# Side-chain substitutions in a minibinder against a DUF2255 family protein

The target was a DUF2255 family protein from Lactobacillus.

Target sequence: MTEWTSEELKDFADVEALQNRPYEDDGKTFEQDIPTWTVPAGGKLYVRGAKGGDTKWVAFGTKNGGQVAVNGKKYEVDYELVTGPAEIEAVTAAFKNKYPAGPILTMMTGKVAESATVKLVKR

Starting binder sequence: QSFLDILYDAELLSVTENPEYNIYHLRIRTKDGRDLEILYFYYKNYPDYDPFVFVWDPETGDSYIVDLDPDDPEDREIIRLLEEAIREGLARQ

Modelled complex:
Amino acid sequence: MTEWTSEELKDFADVEALQNRPYEDDGKTFEQDIPTWTVPAGGKLYVRGAKGGDTKWVAFGTKNGGQVAVNGKKYEVDYELVTGPAEIEAVTAAFKNKYPAGPILTMMTGKVAESATVKLVKR
Amino acid sequence: QSFLDILYDAELLSVTENPEYNIYHLRIRTKDGRDLEILYFYYKNYPDYDPFVFVWDPETGDSYIVDLDPDDPEDREIIRLLEEAIREGLARQ
């Protein structure tokens, strides 16, 4: 099992967004390559689906894995939906600590986004 | 249909831009006189990613998502109205 190092988590904590690149079914082509808000929490790394879990990127990521990138560094990851309420609450708190108050944070900390909390697990 | 029924007036408040998408923040007034806020998401490089609207009531905290299908006539009218409000708001800069 490959854990995120403290230095890697700091890289993600210090940027506004990672590049989020889930694979299509061929395991080679990216379904998307879009900047996505990210937070470390409790030694783990997270993103959220603003529209919930029924989007293409969440579906392809959870099925096929993908790549995330920060500061030119690339990591192969698995995407795991988080179901535990306490873990979801910790991630919501981390978003509120990292990002300024406003409508985008309201969306990302709302019930739809919380239900699509995704843990990024290094392969 | 129900989102078109509540959309009465819209005013652009702010824009967040990056190379892949824009997020337009608008205030809307409903036909029954409530003020709601929306985020209108527009994807620039992904033609199969339809736009969507995040709607929230800042007073109650209630929120929901409206997916907009450009092939649906009612959703096309919503898109047109929002984009007109955006264009007017940008012109006032």

Every structure and binding outcome described here was predicted by computation, and none was measured in an experiment.

## 1. Ile23→Val

Ile23, on the binder's second strand, only grazed the target's Ile104. The mutant with valine there was disfavored by the calculation, and the starting design remained the running best. Val23 did pack against Ile104, but the binder's Glu20 and Tyr21 lost their contacts with the target's Ile34. That loss may have outweighed the local gain.

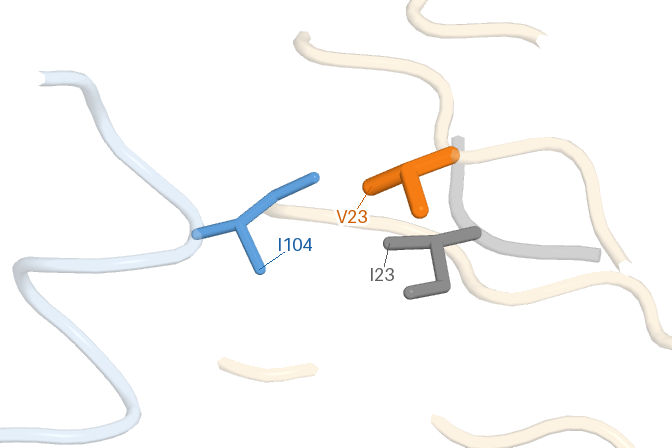
Ile23→Val beside the target's Ile104, with the old side chain in gray, the new one in orange and target residues in blue. In every panel, a dashed line is a polar contact in that particular model; the text goes by what most predictions agree on, which may be fewer bonds.

## 2. Glu20→Arg

Glu20, in a binder loop, rested against the target's Ile34 and Pro35. The calculation disfavored this charge reversal. Arg20 kept the Pro35 contact and formed a salt bridge and a backbone hydrogen bond with the target's Asp33. However, the binder's Tyr49 lost its hydrogen bonds to the target's Glu31 and Gln32, so the new bonds perhaps cost more than they supplied.

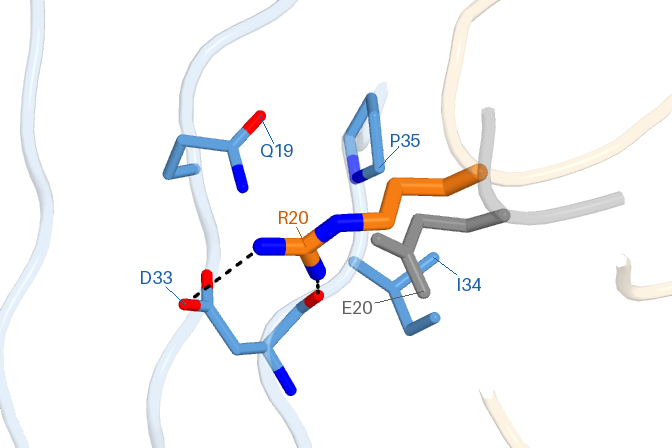
Glu20→Arg with the target's Gln19, Asp33, Ile34 and Pro35.

## 3. Ile23→Tyr

The binder's Ile23, still in marginal contact with the target's Ile104, was replaced by an aromatic residue. This mutant was disfavored relative to the running best. Tyr23 packed on Ile104, while the binder's Glu20 and Tyr21 left the target's Ile34 and Glu20 approached the like-charged target residue Glu16. Both a smaller and a larger side chain at position 23 thus seemed to unsettle the neighboring loop.

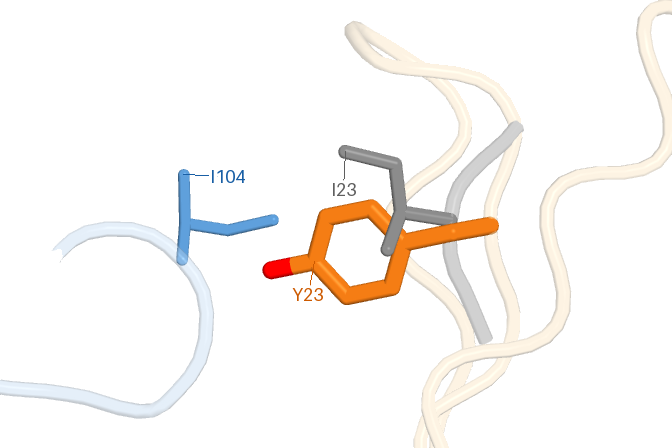
Ile23→Tyr next to the target's Ile104.

## 4. Tyr21→Thr + Trp56→Ile

The binder's loop residue Tyr21 lay against the target's Ile34, and Trp56, on its fourth strand, covered Pro103 and Thr106 of a target helix. The pair was strongly disfavored by the calculation. Thr21 only brushed the target's Glu16. Ile56 kept both helix contacts, but the binder's Phe54 lost Thr106. Removing two large rings probably reduced the buried surface, although the cost could not be divided between them.

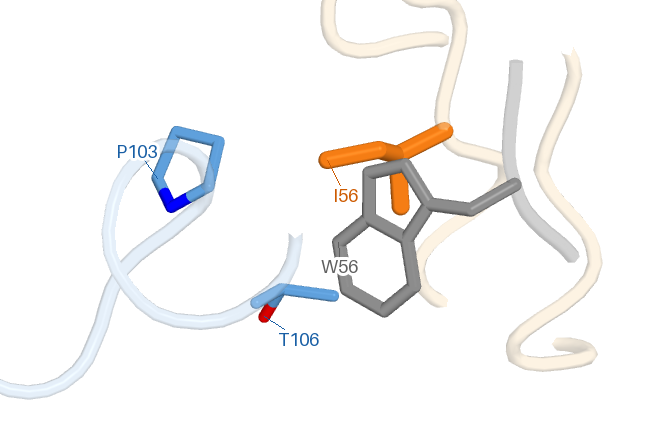
Trp56→Ile with the target's Pro103 and Thr106.

## 5. Tyr46→Arg

Tyr46, in a binder loop, packed against the target's Gln32 and Ile34 and hydrogen-bonded to the backbone of Asp33. The calculation strongly favored the arginine mutant, which became the running best.

Arg46 formed a salt bridge with the target's Glu31 and a hydrogen bond to its backbone, despite lying near the target's positive Lys56. The binder's Tyr21 moved from Ile34 to pack on the target's Glu16 and hydrogen-bond to Trp37, and the binder's Glu20 ended up near Glu16. A long, positive side chain plausibly suited this acidic target loop, and the resettling of Tyr21 may also have helped.

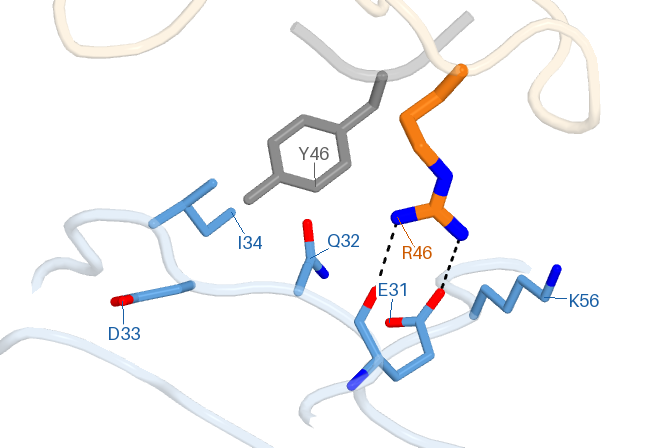
Tyr46→Arg with the target's Glu31, Gln32, Asp33, Ile34 and Lys56.

## 6. Trp56→Thr

In the running best, the binder's Trp56 spanned the target's Gly102, Pro103 and Thr106. Threonine in its place was disfavored. Thr56 made only a glancing contact with Thr106, and no other contacts changed. The likely reason was that a short side chain could not cover the surface that the broad indole ring had buried.

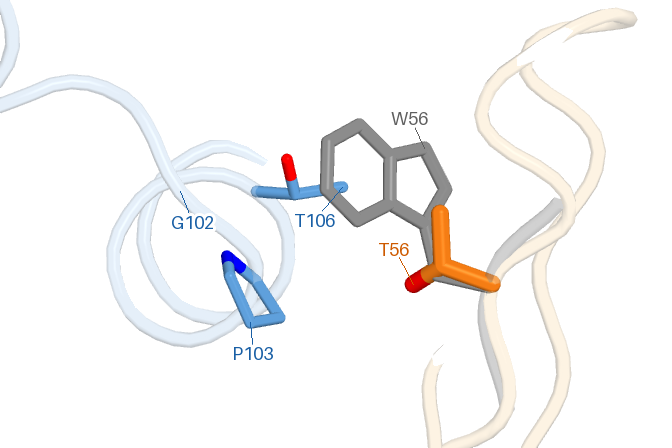
Trp56→Thr with the target's Gly102, Pro103 and Thr106.

## 7. Phe54→Tyr + Asp67→Asn

Phe54, on the binder's fourth strand, packed against the target's Thr106 and Met107. Asp67, on the fifth, formed a salt bridge with the target's Lys51 while lying near its Asp54. This mutant was strongly disfavored, and the calculation found no reliable placement for it on the target, so no new contacts could be described. A polar hydroxyl in a nonpolar contact, the removal of a charge, or both might have been responsible.

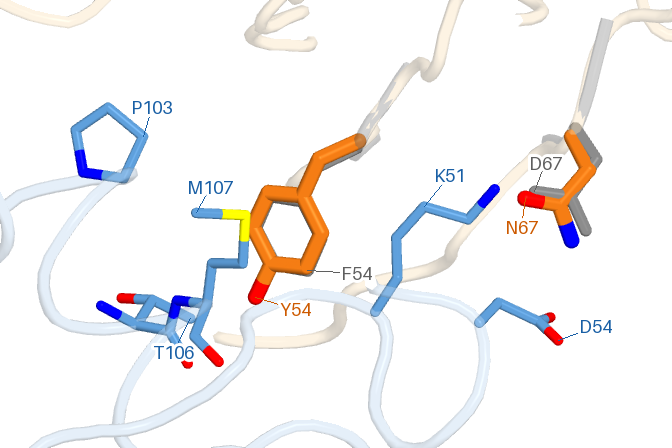
Phe54→Tyr + Asp67→Asn laid onto the earlier design's pose, with the target's Lys51, Asp54, Pro103, Thr106 and Met107.

## 8. Tyr21→Leu + Phe54→Val

The binder's Tyr21 now hydrogen-bonded to the target's Glu16 and Trp37 and packed against both, as well as Ala17 and Pro35. The binder's Phe54 sat on Thr106 and Met107. With both rings replaced, the mutant was heavily disfavored. Leu21, lacking a hydroxyl, kept only the packing on Glu16, and Val54 scarcely reached Met107. The binder's Arg46 also lost its bridge to Glu31, pairing with the target's Glu24 instead. Either smaller side chain could have loosened the fit.

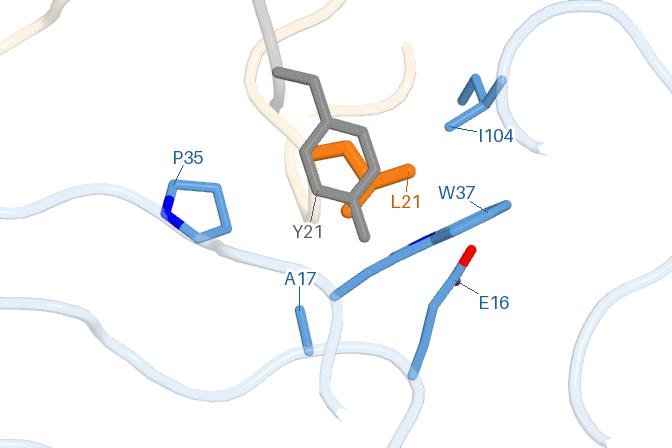
Tyr21→Leu with the target's Glu16, Ala17, Pro35, Trp37 and Ile104.

## 9. Arg46→Pro + Trp56→Tyr

The binder's Arg46 held the target's Glu31, and its Trp56 covered the target's Gly102, Pro103 and Thr106. The calculation disfavored the pair by a wide margin. Pro46 made no lasting target contact, Tyr56 reached only Thr106, and the binder's Tyr49 lost its hydrogen bond to Glu31. Proline offered no charge and may have distorted the loop, but the smaller ring at position 56 could have shared the blame.

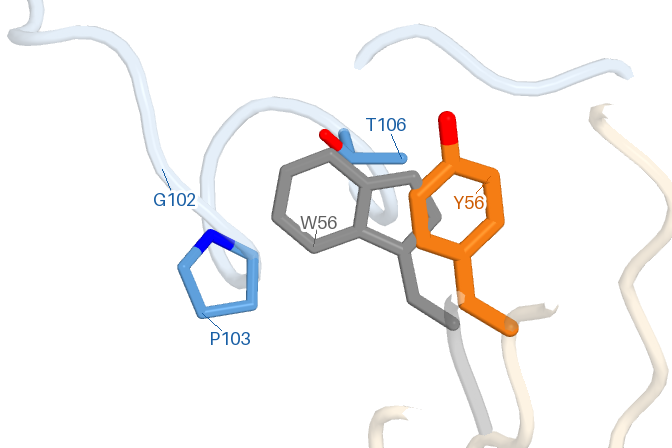
Trp56→Tyr with the target's Gly102, Pro103 and Thr106.

## 10. Phe52→Leu

Phe52, on the binder's fourth strand, packed against the target's Lys51. This conservative substitution was strongly disfavored by the calculation. Leu52 still touched Lys51, but the binder's Leu39 lost the target's Met107. The flat ring may have supported the surrounding packing, although the contacts did not fully explain so large an effect.

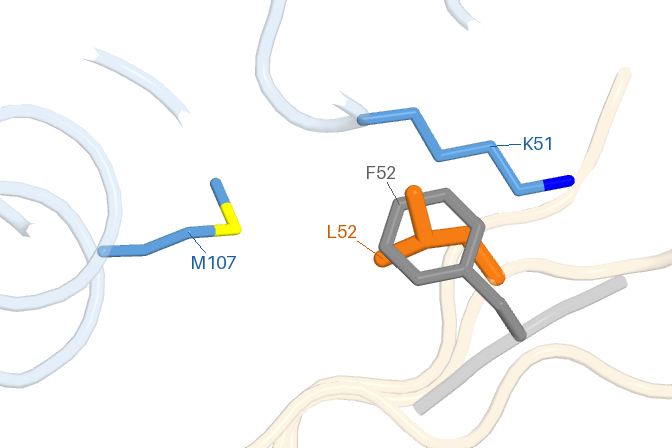
Phe52→Leu with the target's Lys51 and Met107.

## 11. Leu39→Asn + Asp67→Asn

Leu39, on the binder's third strand, packed against the target's Pro103, Ile104 and Met107, while the binder's Asp67 paired with the target's Lys51. The double mutant was strongly disfavored. Asn39 only skimmed Pro103 and Met107, and Asn67 made a hydrogen bond to Lys51 in place of the salt bridge. A polar amide was probably a poor match for the hydrophobic helix face, though the lost charge may have mattered too.

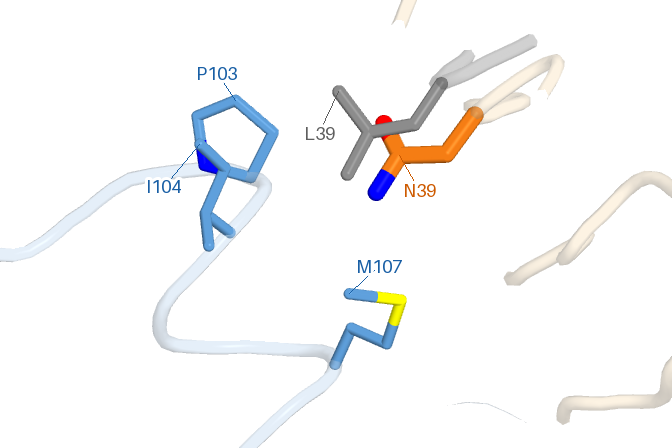
Leu39→Asn with the target's Pro103, Ile104 and Met107.

## 12. Arg46→Tyr + Trp56→Glu

These substitutions replaced the binder's Arg46, bonded to the target's Glu31, and its Trp56, which lay over Gly102, Pro103 and Thr106. The calculation disfavored the combination. Tyr46 resumed its original contacts with the target's Gln32, Asp33 and Ile34. Glu56 packed against Thr106 and hydrogen-bonded to it, and the binder's Glu37 picked up Pro103. These contacts apparently failed to make up for the missing salt bridge and indole ring.

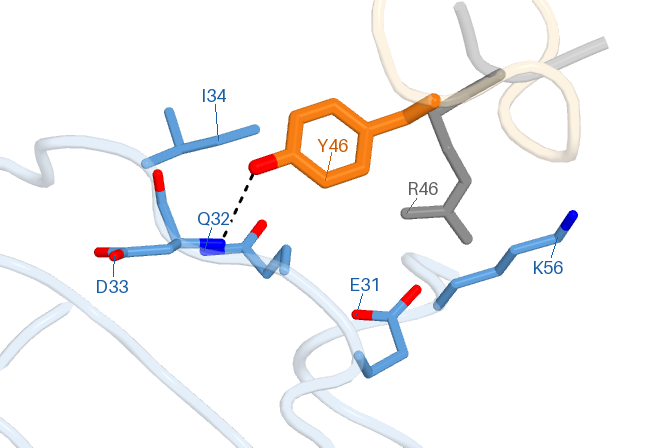
Arg46→Tyr with the target's Glu31, Gln32, Asp33, Ile34 and Lys56.

## 13. Phe54→Tyr

Here the binder's Phe54, which lay against the target's Thr106 and Met107, was changed on its own. The added hydroxyl was strongly disfavored. Tyr54 kept only Met107, and the binder's Arg46 lost both bonds to the target's Glu31. The site seemed to need a nonpolar ring of phenylalanine's size, with a misfit felt elsewhere in the interface. This substitution could have accounted for much of the loss in mutant 7.

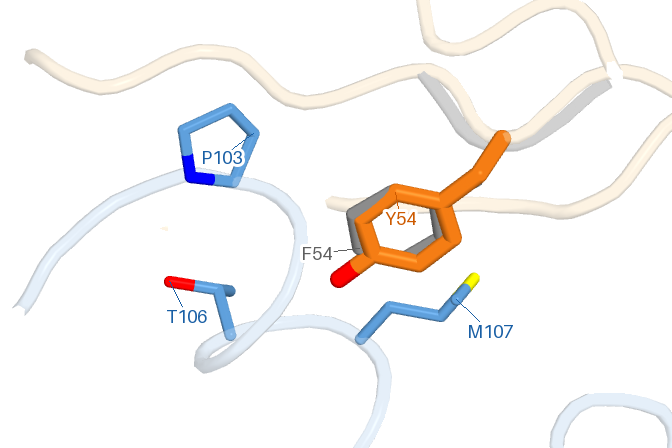
Phe54→Tyr with the target's Pro103, Thr106 and Met107.

## 14. Arg46→Pro + Phe54→His

In the running best, Arg46 gripped the target's Glu31 and Phe54 rested on its Thr106 and Met107. Changing both gave a mutant that the calculation strongly disfavored. Pro46 had no stable partner, and the smaller, more polar His54 touched only Met107. As in mutant 9, the binder's Tyr49 lost the target's Glu31 and Lys56, which suggested that proline disturbed this loop. The separate costs remained unknown.

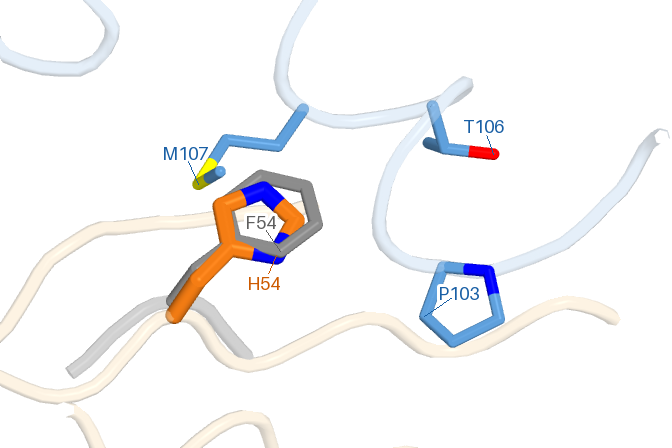
Phe54→His with the target's Pro103, Thr106 and Met107.

## 15. Phe41→Tyr + Tyr49→Arg

Phe41, on the binder's third strand, packed against the target's Met107. The binder's loop residue Tyr49 hydrogen-bonded to the target's Glu31 and leaned on its Lys56. Together the substitutions were heavily disfavored. Tyr41 kept Met107, and Arg49 formed a salt bridge with Glu31 and a hydrogen bond to Gln32, so the contacts offered little explanation. The lost packing on Lys56 or a hydroxyl beside the methionine may have been costly.

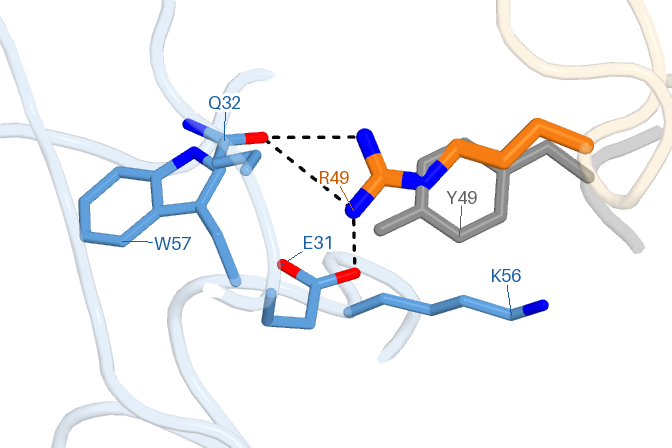
Tyr49→Arg with the target's Glu31, Gln32, Lys56 and Trp57.

## 16. Glu20→Tyr + Arg46→Tyr

The binder's Glu20 touched the target's Pro35 and sat near its like-charged Glu16, while the binder's Arg46 paired with Glu31. This mutant was disfavored by the calculation. Tyr20 packed along the target's Asp33, Ile34 and Pro35, and Tyr46 regained its original partners. The binder's Tyr21 returned to Ile34, giving up its packing on Glu16 and Pro35 and its hydrogen bond to Trp37. The extra packing seemingly did not repay the loss of the arrangement seen with Arg46.

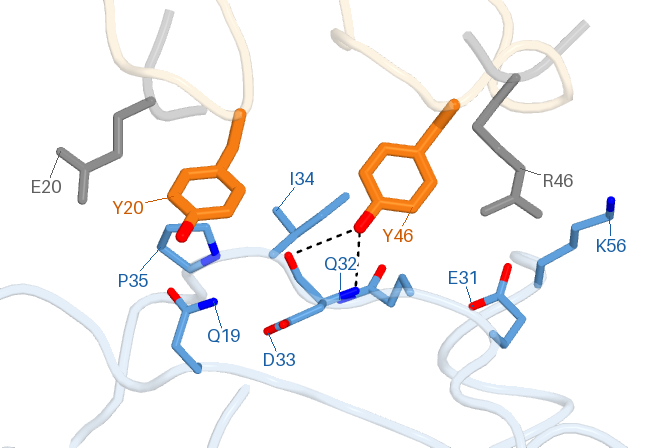
Glu20→Tyr + Arg46→Tyr with the target's Gln19, Glu31, Gln32, Asp33, Ile34, Pro35 and Lys56.

## 17. Glu20→Arg + Ser63→Asp

The binder's Glu20 still lay on the target's Pro35 and near Glu16, and Ser63, on the binder's fifth strand, had no consistent target contact. The calculation favored this mutant, and it became the running best.

Arg20 kept Pro35 and formed a salt bridge with Glu16, while Asp63 just grazed the target's Thr106. Turning a repulsion into an attraction was the likelier cause, though neither substitution was tested alone in this background. In mutant 2, where Arg20 was disfavored, position 46 was still tyrosine and Arg20 paired with Asp33 instead. Its value therefore appeared to depend on the surrounding residues.

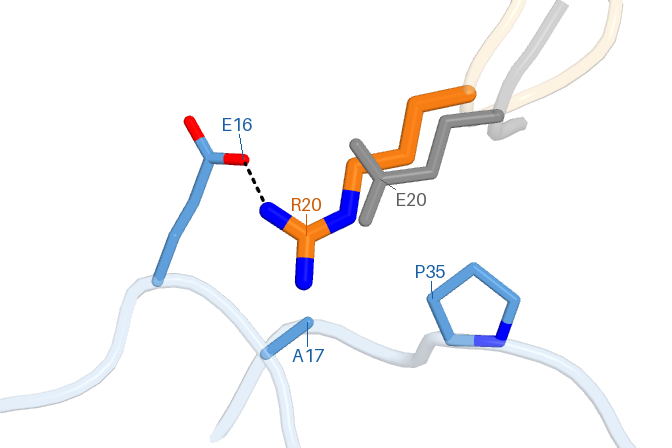
Glu20→Arg with the target's Glu16, Ala17 and Pro35.

## What the predictions favored against this target

The best design overall carried Glu20→Arg + Tyr46→Arg + Ser63→Asp. It was strongly favored over the starting design, and its interface was predicted with confidence.

Final binder sequence: QSFLDILYDAELLSVTENPRYNIYHLRIRTKDGRDLEILYFYYKNRPDYDPFVFVWDPETGDDYIVDLDPDDPEDREIIRLLEEAIREGLARQ

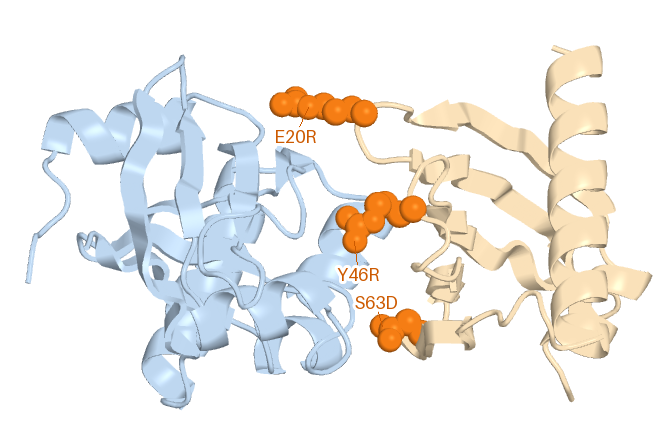
The final complex, with the target in pale blue, the binder in pale orange and the side chains that differ from the start as orange spheres.

The predictions favored large, nonpolar binder side chains against the target helix bearing Pro103, Ile104, Thr106 and Met107. Leu39, Phe41, Phe54 and Trp56 supplied that surface, with Ile23 and His25 alongside. The target's Lys51 was met by the binder's Phe52, Ile65 and Asp67. Single substitutions supported keeping Ile23, Phe52, Phe54 and Trp56, whereas Leu39, Phe41 and Asp67 were changed only in pairs.

At the target's acidic loops, the calculation favored positive charge in particular places: most clearly Arg46 facing Glu31 and, with that in place, probably Arg20 facing Glu16. It also favored designs that kept the binder's Tyr21 and Tyr49, which combined ring packing with hydrogen bonds to those same glutamates, although neither was changed alone.

The changes to avoid, on these predictions, were shrinking the aromatic side chains, adding polarity against the hydrophobic helix face and, less certainly, placing proline at position 46. A new salt bridge or packing contact was not enough by itself to improve predicted binding when established contacts were lost along with it.